# Side-chain choices in a minibinder for a DUF1203 protein

The target is a bacterial DUF1203 domain-containing protein.

Target sequence: MSGFVIRGLDPAPFRGLYGQSDVALAEQGVVRMRVDAAPGFPCRVTLEDVAPGADVLLLNFEHLPVATPYRSRHAIFVREGADAPAVFEDVVPDVLARRLLSLRAFDAAGMMTDADVIDGTDLAPLIARMFADPAVAYLHAHNAKRGCFAARVDRR

Starting binder sequence: GHAERIAALQRLGARLSARLPSVPTAELNPLFNRINDYFERQEPRMSDEAQEIFIQMLFAIIGELSRQGVRVDLEAHARFGARVARRARR

The predicted pose of the binder on its target:
Amino acid sequence: MSGFVIRGLDPAPFRGLYGQSDVALAEQGVVRMRVDAAPGFPCRVTLEDVAPGADVLLLNFEHLPVATPYRSRHAIFVREGADAPAVFEDVVPDVLARRLLSLRAFDAAGMMTDADVIDGTDLAPLIARMFADPAVAYLHAHNAKRGCFAARVDRR
Amino acid sequence: GHAERIAALQRLGARLSARLPSVPTAELNPLFNRINDYFERQEPRMSDEAQEIFIQMLFAIIGELSRQGVRVDLEAHARFGARVARRARR
Repeated sequence: MSGFVIRGLDPAPFRGLYGQSDVALAEQGVVRMRVDAAPGFPCRVTLEDVAPGADVLLLNFEHLPVATPYRSRHAIFVREGADAPAVFEDVVPDVLARRLLSLRAFDAAGMMTDADVIDGTDLAPLIARMFADPAVAYLHAHNAKRGCFAARVDRR
Repeated sequence: GHAERIAALQRLGARLSARLPSVPTAELNPLFNRINDYFERQEPRMSDEAQEIFIQMLFAIIGELSRQGVRVDLEAHARFGARVARRARR
């Protein structure tokens, strides 16, 4: 097997949040923040560190909605106004490359079959190694330090 | 041990989430505030695993407040959001 795709999240679940007041967002457990430095606010839709001066929404997202013990949620950033998921074919986006990552492999049922910690600059060889196992259906990358979900990886 | 403490905390979080619809409406914000204040005091000494469990418990209470249309305690919510944001940035 060769080739991979790293995709940002579908923005559809988040579009209704764009432009709401801070109070309305808070009532839904969402926090708007103005970005003051880059890097530091990685958007999970566009797979980029958001530029200073832009707004992000911080929200709890179920990134692994499966009926297994690995069902999980984490707080994520989404750039307010993000309108299309990023797609990176055979390329590791800078937002991942600059971080220490936990890469997790899942079978079709959503059971974890493998995991490793890797410098993001070395992510591509690890992806290839994990996808060499035919039991692996997809991978998730998490930031290693805080465990936050970063991106889904599929075979191309 | 640490693993035992995390497992116990996970079970507590699961029980809380299951019981939230039965909590009297007037007690939801006080419950949030009590857990949020405890988390704020203990966060510097918590493992990352424990912090995540507390964060998910607090989000569950926010979710129930939202489901019932109850106004959140904005000051407490802002303090919680700031802590989550600091953790998510690092």

All structures and outcomes here are computed rather than measured, and real binding may differ.

## Helix 4

How does replacing the binder's histidine 77 with phenylalanine fare against the starting sequence?

Prediction: It fares better. Histidine touches target Ala26 and hydrogen-bonds to its backbone. Phenylalanine gives up that bond but spreads across target Ala26, Gly29, Val30 and Val31, suggesting that nonpolar coverage is worth more here. This variant becomes the parent sequence.

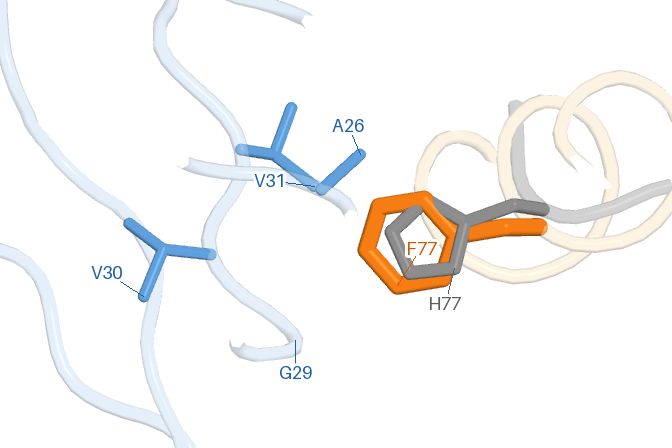
Histidine 77 (gray) to phenylalanine (orange), with target Ala26, Gly29, Val30 and Val31 in blue. Throughout, dashed lines are the polar contacts of just the one model drawn; some don't hold up in repeat predictions, and the text doesn't count them.

Would the binder bind better or worse after changing alanine 88 to methionine?

Prediction: Far better. Alanine reaches only the target's Phe77, while methionine also meets its Leu58, Ala75, Ile76 and Cys148. The long, flexible side chain appears to fill a hydrophobic pocket, and it joins the parent sequence.

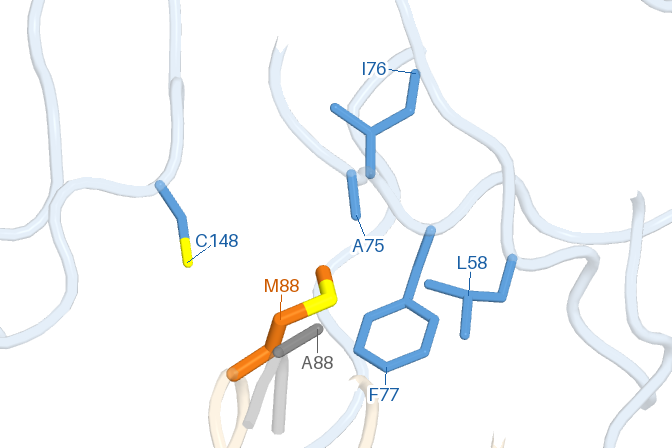
Alanine 88 to methionine, with target Leu58, Ala75, Ile76, Phe77 and Cys148.

## Helix 3 and the interface edges

What does glutamate 52 to tyrosine do to affinity?

Prediction: Affinity falls sharply. Glutamate hydrogen-bonds to target His74. Tyrosine still touches that histidine but bonds to the backbone of target Arg73, apparently a poor exchange. The parent sequence stands.

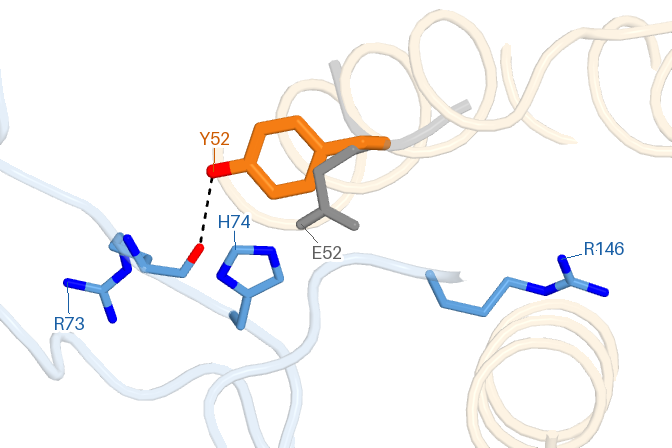
Glutamate 52 to tyrosine, with target Arg73, His74 and Arg146.

Are arginine 71 to methionine and arginine 90 to valine likely to make the binder stickier?

Prediction: No, likely less sticky. Methionine keeps contact with target Glu27 and adds Val23, but removes a positive charge beside that glutamate. Valine relieves a like-charge pairing with target Arg146 yet only grazes the surface, and binder Val72 loses target Ala26. The cost cannot be assigned to either replacement, and neither is kept.

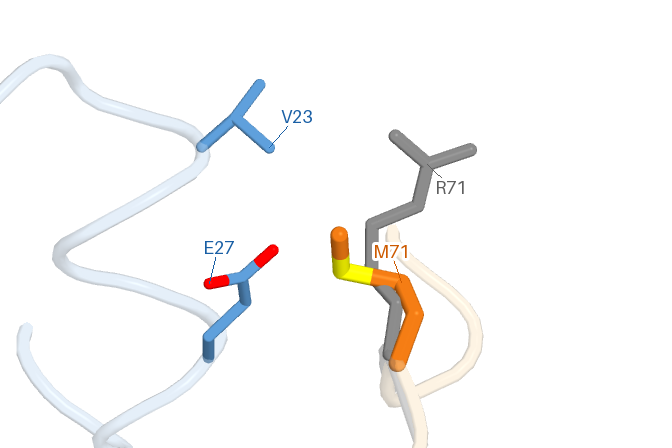
Arginine 71 to methionine, with target Val23 and Glu27.

How does binding shift, if at all, with serine 22 to glutamine and phenylalanine 59 to leucine?

Prediction: It shifts far downward. In the parent sequence, Phe59 rests on target Asn60 and Ala75, while Ser22 in helix 1 makes no lasting contact. Losing the ring may matter, but the variant cannot be placed reliably on the target, so the cause stays open. Both replacements are dropped.

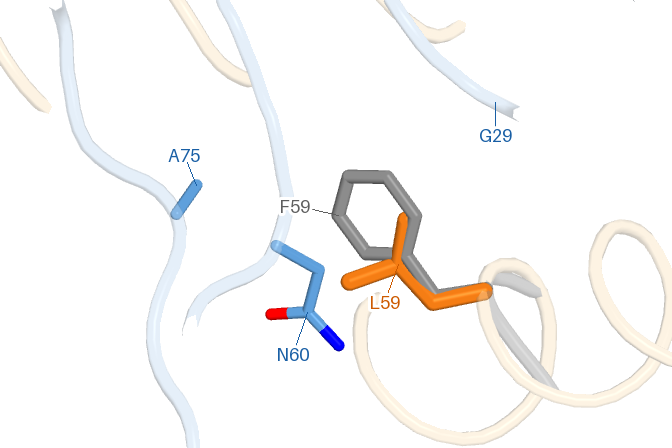
Phenylalanine 59 to leucine, overlaid on the parent sequence's pose, with target Gly29, Asn60 and Ala75.

Does leucine 74 to alanine, in helix 4, improve affinity?

Prediction: No, affinity drops steeply. Leucine only brushes target Val23 and Ala26, and alanine holds no contact. Such light contacts do not explain so large a loss. Leucine stays.

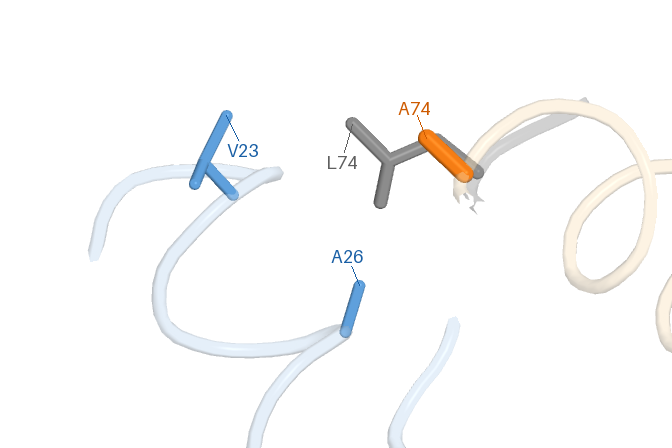
Leucine 74 to alanine, with target Val23 and Ala26.

## The polar contacts

How does glutamine 56 to aspartate, in helix 3, compare with the parent sequence?

Prediction: It fares far worse and is set aside. Glutamine hydrogen-bonds to target Asn60 and lies against Arg73. Aspartate keeps neither contact, although its charge might seem to suit an arginine. It may simply be too short.

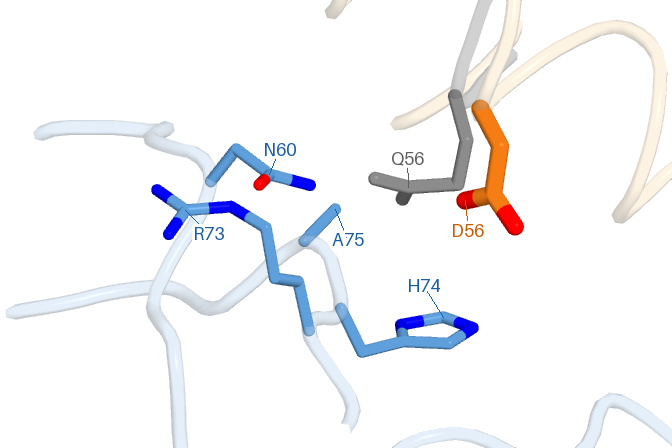
Glutamine 56 to aspartate, with target Asn60, Arg73, His74 and Ala75.

Would binding be better or worse after glutamine 56 to serine?

Prediction: Much worse. The same contacts vanish, as does the salt bridge from binder Asp48 to target Arg146. Serine is neutral, so lost reach accounts for both variants better than charge does. Glutamine remains.

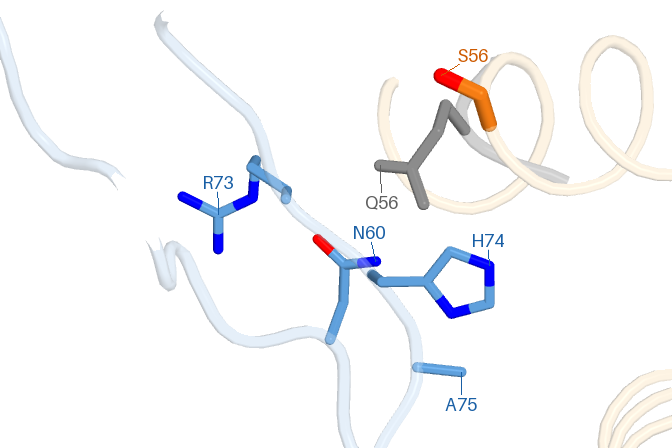
Glutamine 56 to serine, with target Asn60, Arg73, His74 and Ala75.

What is the effect on affinity of glutamate 52 to asparagine together with arginine 89 to alanine?

Prediction: Affinity decreases greatly. Asparagine scarcely reaches target His74, glutamate's hydrogen-bond partner. Alanine keeps target Gly40 but loses arginine's salt bridge to Asp36 and its packing against the target's Phe41 and Phe77. Either loss could be responsible, and the parent sequence is unchanged.

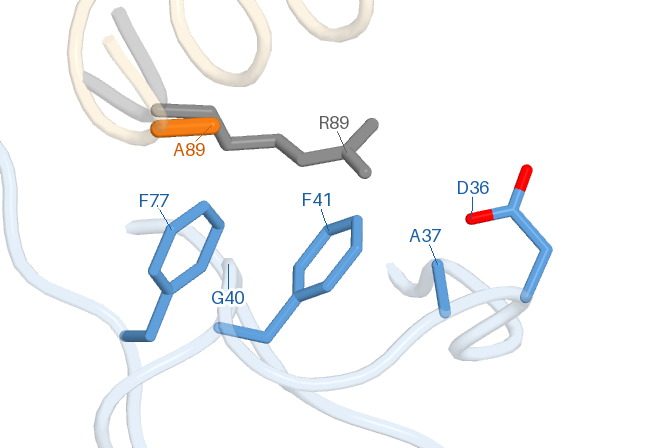
Arginine 89 to alanine, with target Asp36, Gly40, Phe41 and Phe77.

## Nonpolar side chains of helices 3 and 4

Is the binder likely to be stickier with its phenylalanine 77 changed to alanine?

Prediction: No, likely far less sticky. The ring covers target Ala26, Gly29, Val30 and Val31, and a methyl group holds none of them. Like the histidine comparison, this points to a need for broad nonpolar contact. Phenylalanine is retained.

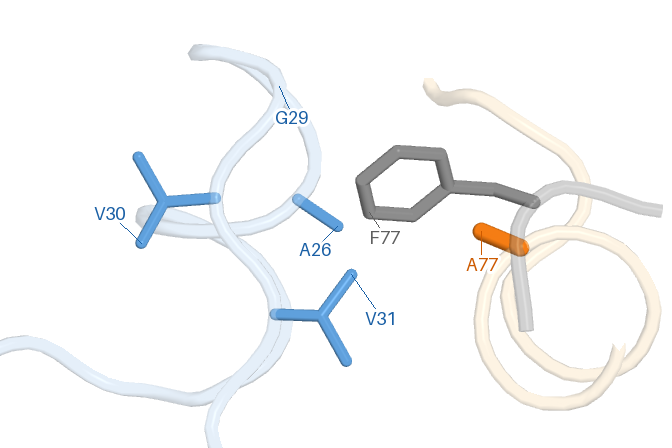
Phenylalanine 77 to alanine, with target Ala26, Gly29, Val30 and Val31.

Which way, if any, does binding shift with phenylalanine 59 to tryptophan?

Prediction: It shifts downward. Both rings touch target Asn60, but tryptophan trades the target's Ala75 for its Leu59. The larger ring perhaps sits less comfortably, and it is not adopted.

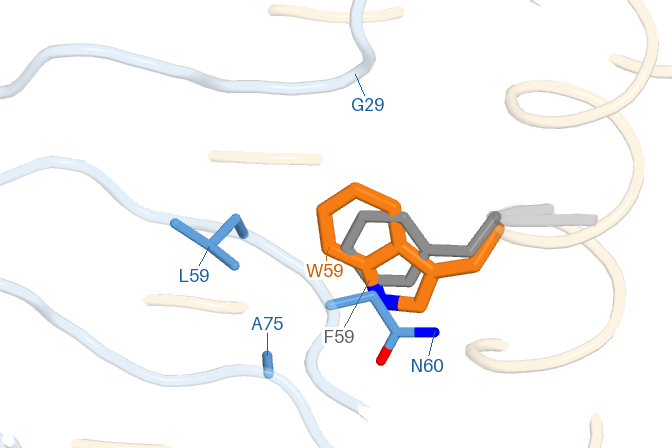
Phenylalanine 59 to tryptophan, with target Gly29, Leu59, Asn60 and Ala75.

Can you tell whether leucine 74 to lysine improves affinity?

Prediction: No, affinity drops, so leucine stays. Like alanine, lysine loses the faint contacts with target Val23 and Ala26, but at a smaller cost. Its longer hydrocarbon stretch may partly stand in for leucine, though the contacts do not show this.

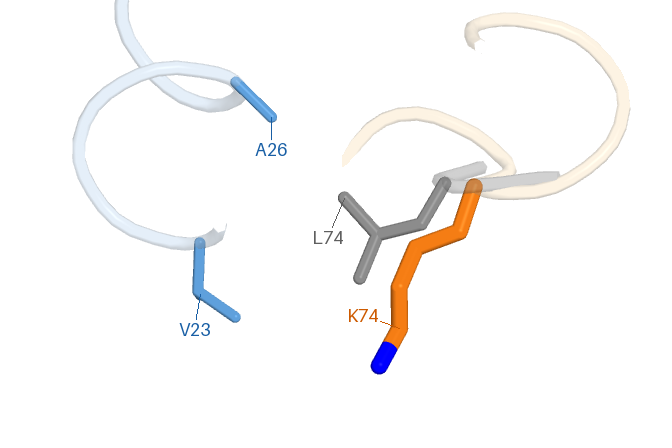
Leucine 74 to lysine, with target Val23 and Ala26.

## Around target Glu27, Leu58 and Arg73

How does a variant with serine 17 to glutamate and isoleucine 62 to glutamine fare?

Prediction: It fares better. In helix 1, where serine has no stable partner, glutamate forms a salt bridge with target Arg73. In helix 3, isoleucine only skims target Gly29, whereas glutamine settles against it and hydrogen-bonds to the backbone of target Glu27. Either new polar link could supply the gain, and both replacements enter the parent sequence.

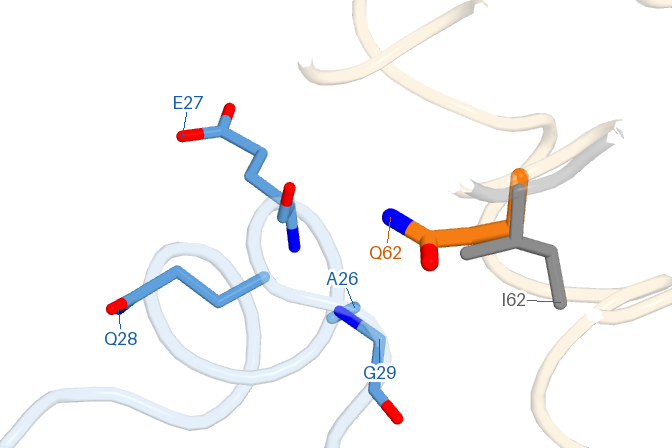
Isoleucine 62 to glutamine, with target Ala26, Glu27, Gln28 and Gly29.

Would the binder bind better or worse after valine 72 to leucine and valine 84 to phenylalanine?

Prediction: Far worse. In the loop, leucine touches target Ala26 just as valine does. In helix 4, phenylalanine keeps target Leu58 and adds Ala75, but binder Met88 loses target Leu58 and Ile76. The ring may crowd the methionine one turn away, though the paired replacements leave this uncertain. Neither is kept.

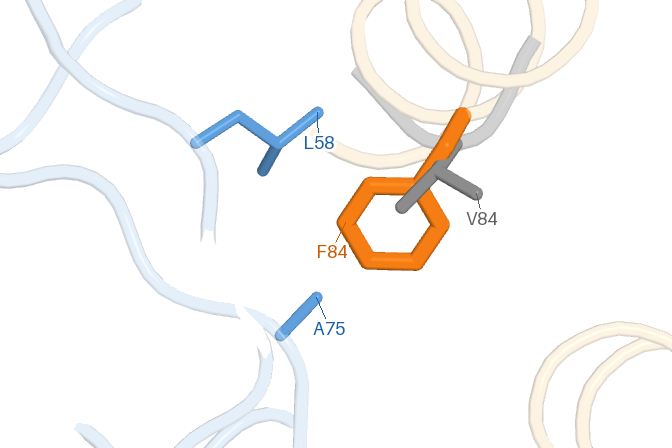
Valine 84 to phenylalanine, with target Leu58 and Ala75.

Does glutamine 56 to tyrosine improve affinity?

Prediction: No, affinity drops sharply, and glutamine stays. Tyrosine preserves the contact with target Arg73 but not the hydrogen bond to Asn60. All three replacements here lose that bond, suggesting that length helps only when it puts a suitable polar group in place.

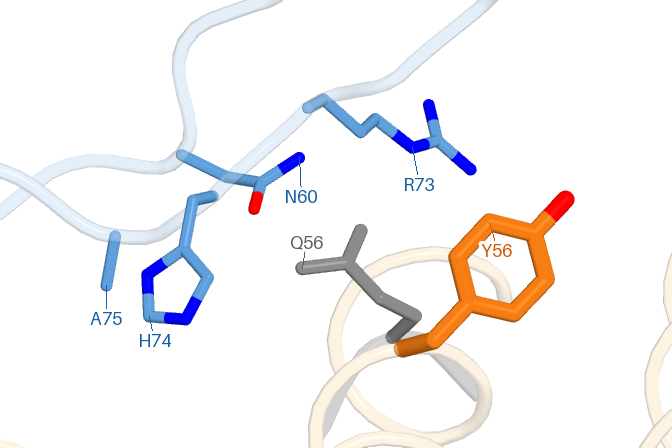
Glutamine 56 to tyrosine, with target Asn60, Arg73, His74 and Ala75.

## The whole interface

The best variant combines serine 17 to glutamate, isoleucine 62 to glutamine, histidine 77 to phenylalanine and alanine 88 to methionine. It is predicted to bind far better than the starting sequence, with a confidently modelled interface.

Final binder sequence: GHAERIAALQRLGARLEARLPSVPTAELNPLFNRINDYFERQEPRMSDEAQEIFIQMLFAIQGELSRQGVRVDLEAFARFGARVARRMRR

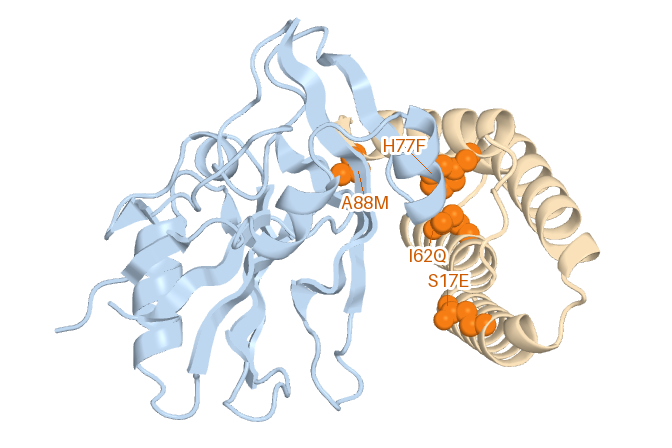
The final complex, with the target pale blue, the binder pale orange and side chains that differ from the start as orange spheres.

What does this target want from a binder? The predictions favor two nonpolar anchors on helix 4: methionine at 88, reaching among target Leu58, Ala75, Ile76, Phe77 and Cys148, and phenylalanine at 77, covering target Ala26, Gly29 and Val31. On helix 3, they favor glutamate at 52 beside target His74, with a hydrogen-bonding glutamine at 56 and phenylalanine at 59 both meeting target Asn60. Leucine is preferred at binder position 74 despite its modest contact.

Evidence from paired replacements is less direct. It supports binder Glu17, Arg71 and Arg89 opposite the complementary charges of target Arg73, Glu27 and Asp36, respectively, and binder Gln62 bonding to the target's backbone.

The predictions argue against shortening the anchors, giving up the hydrogen bond at 56, enlarging the ring at 59 and, more tentatively, adding bulk at 84. Extra size appears to pay where it reaches unused target surface without displacing a more useful contact.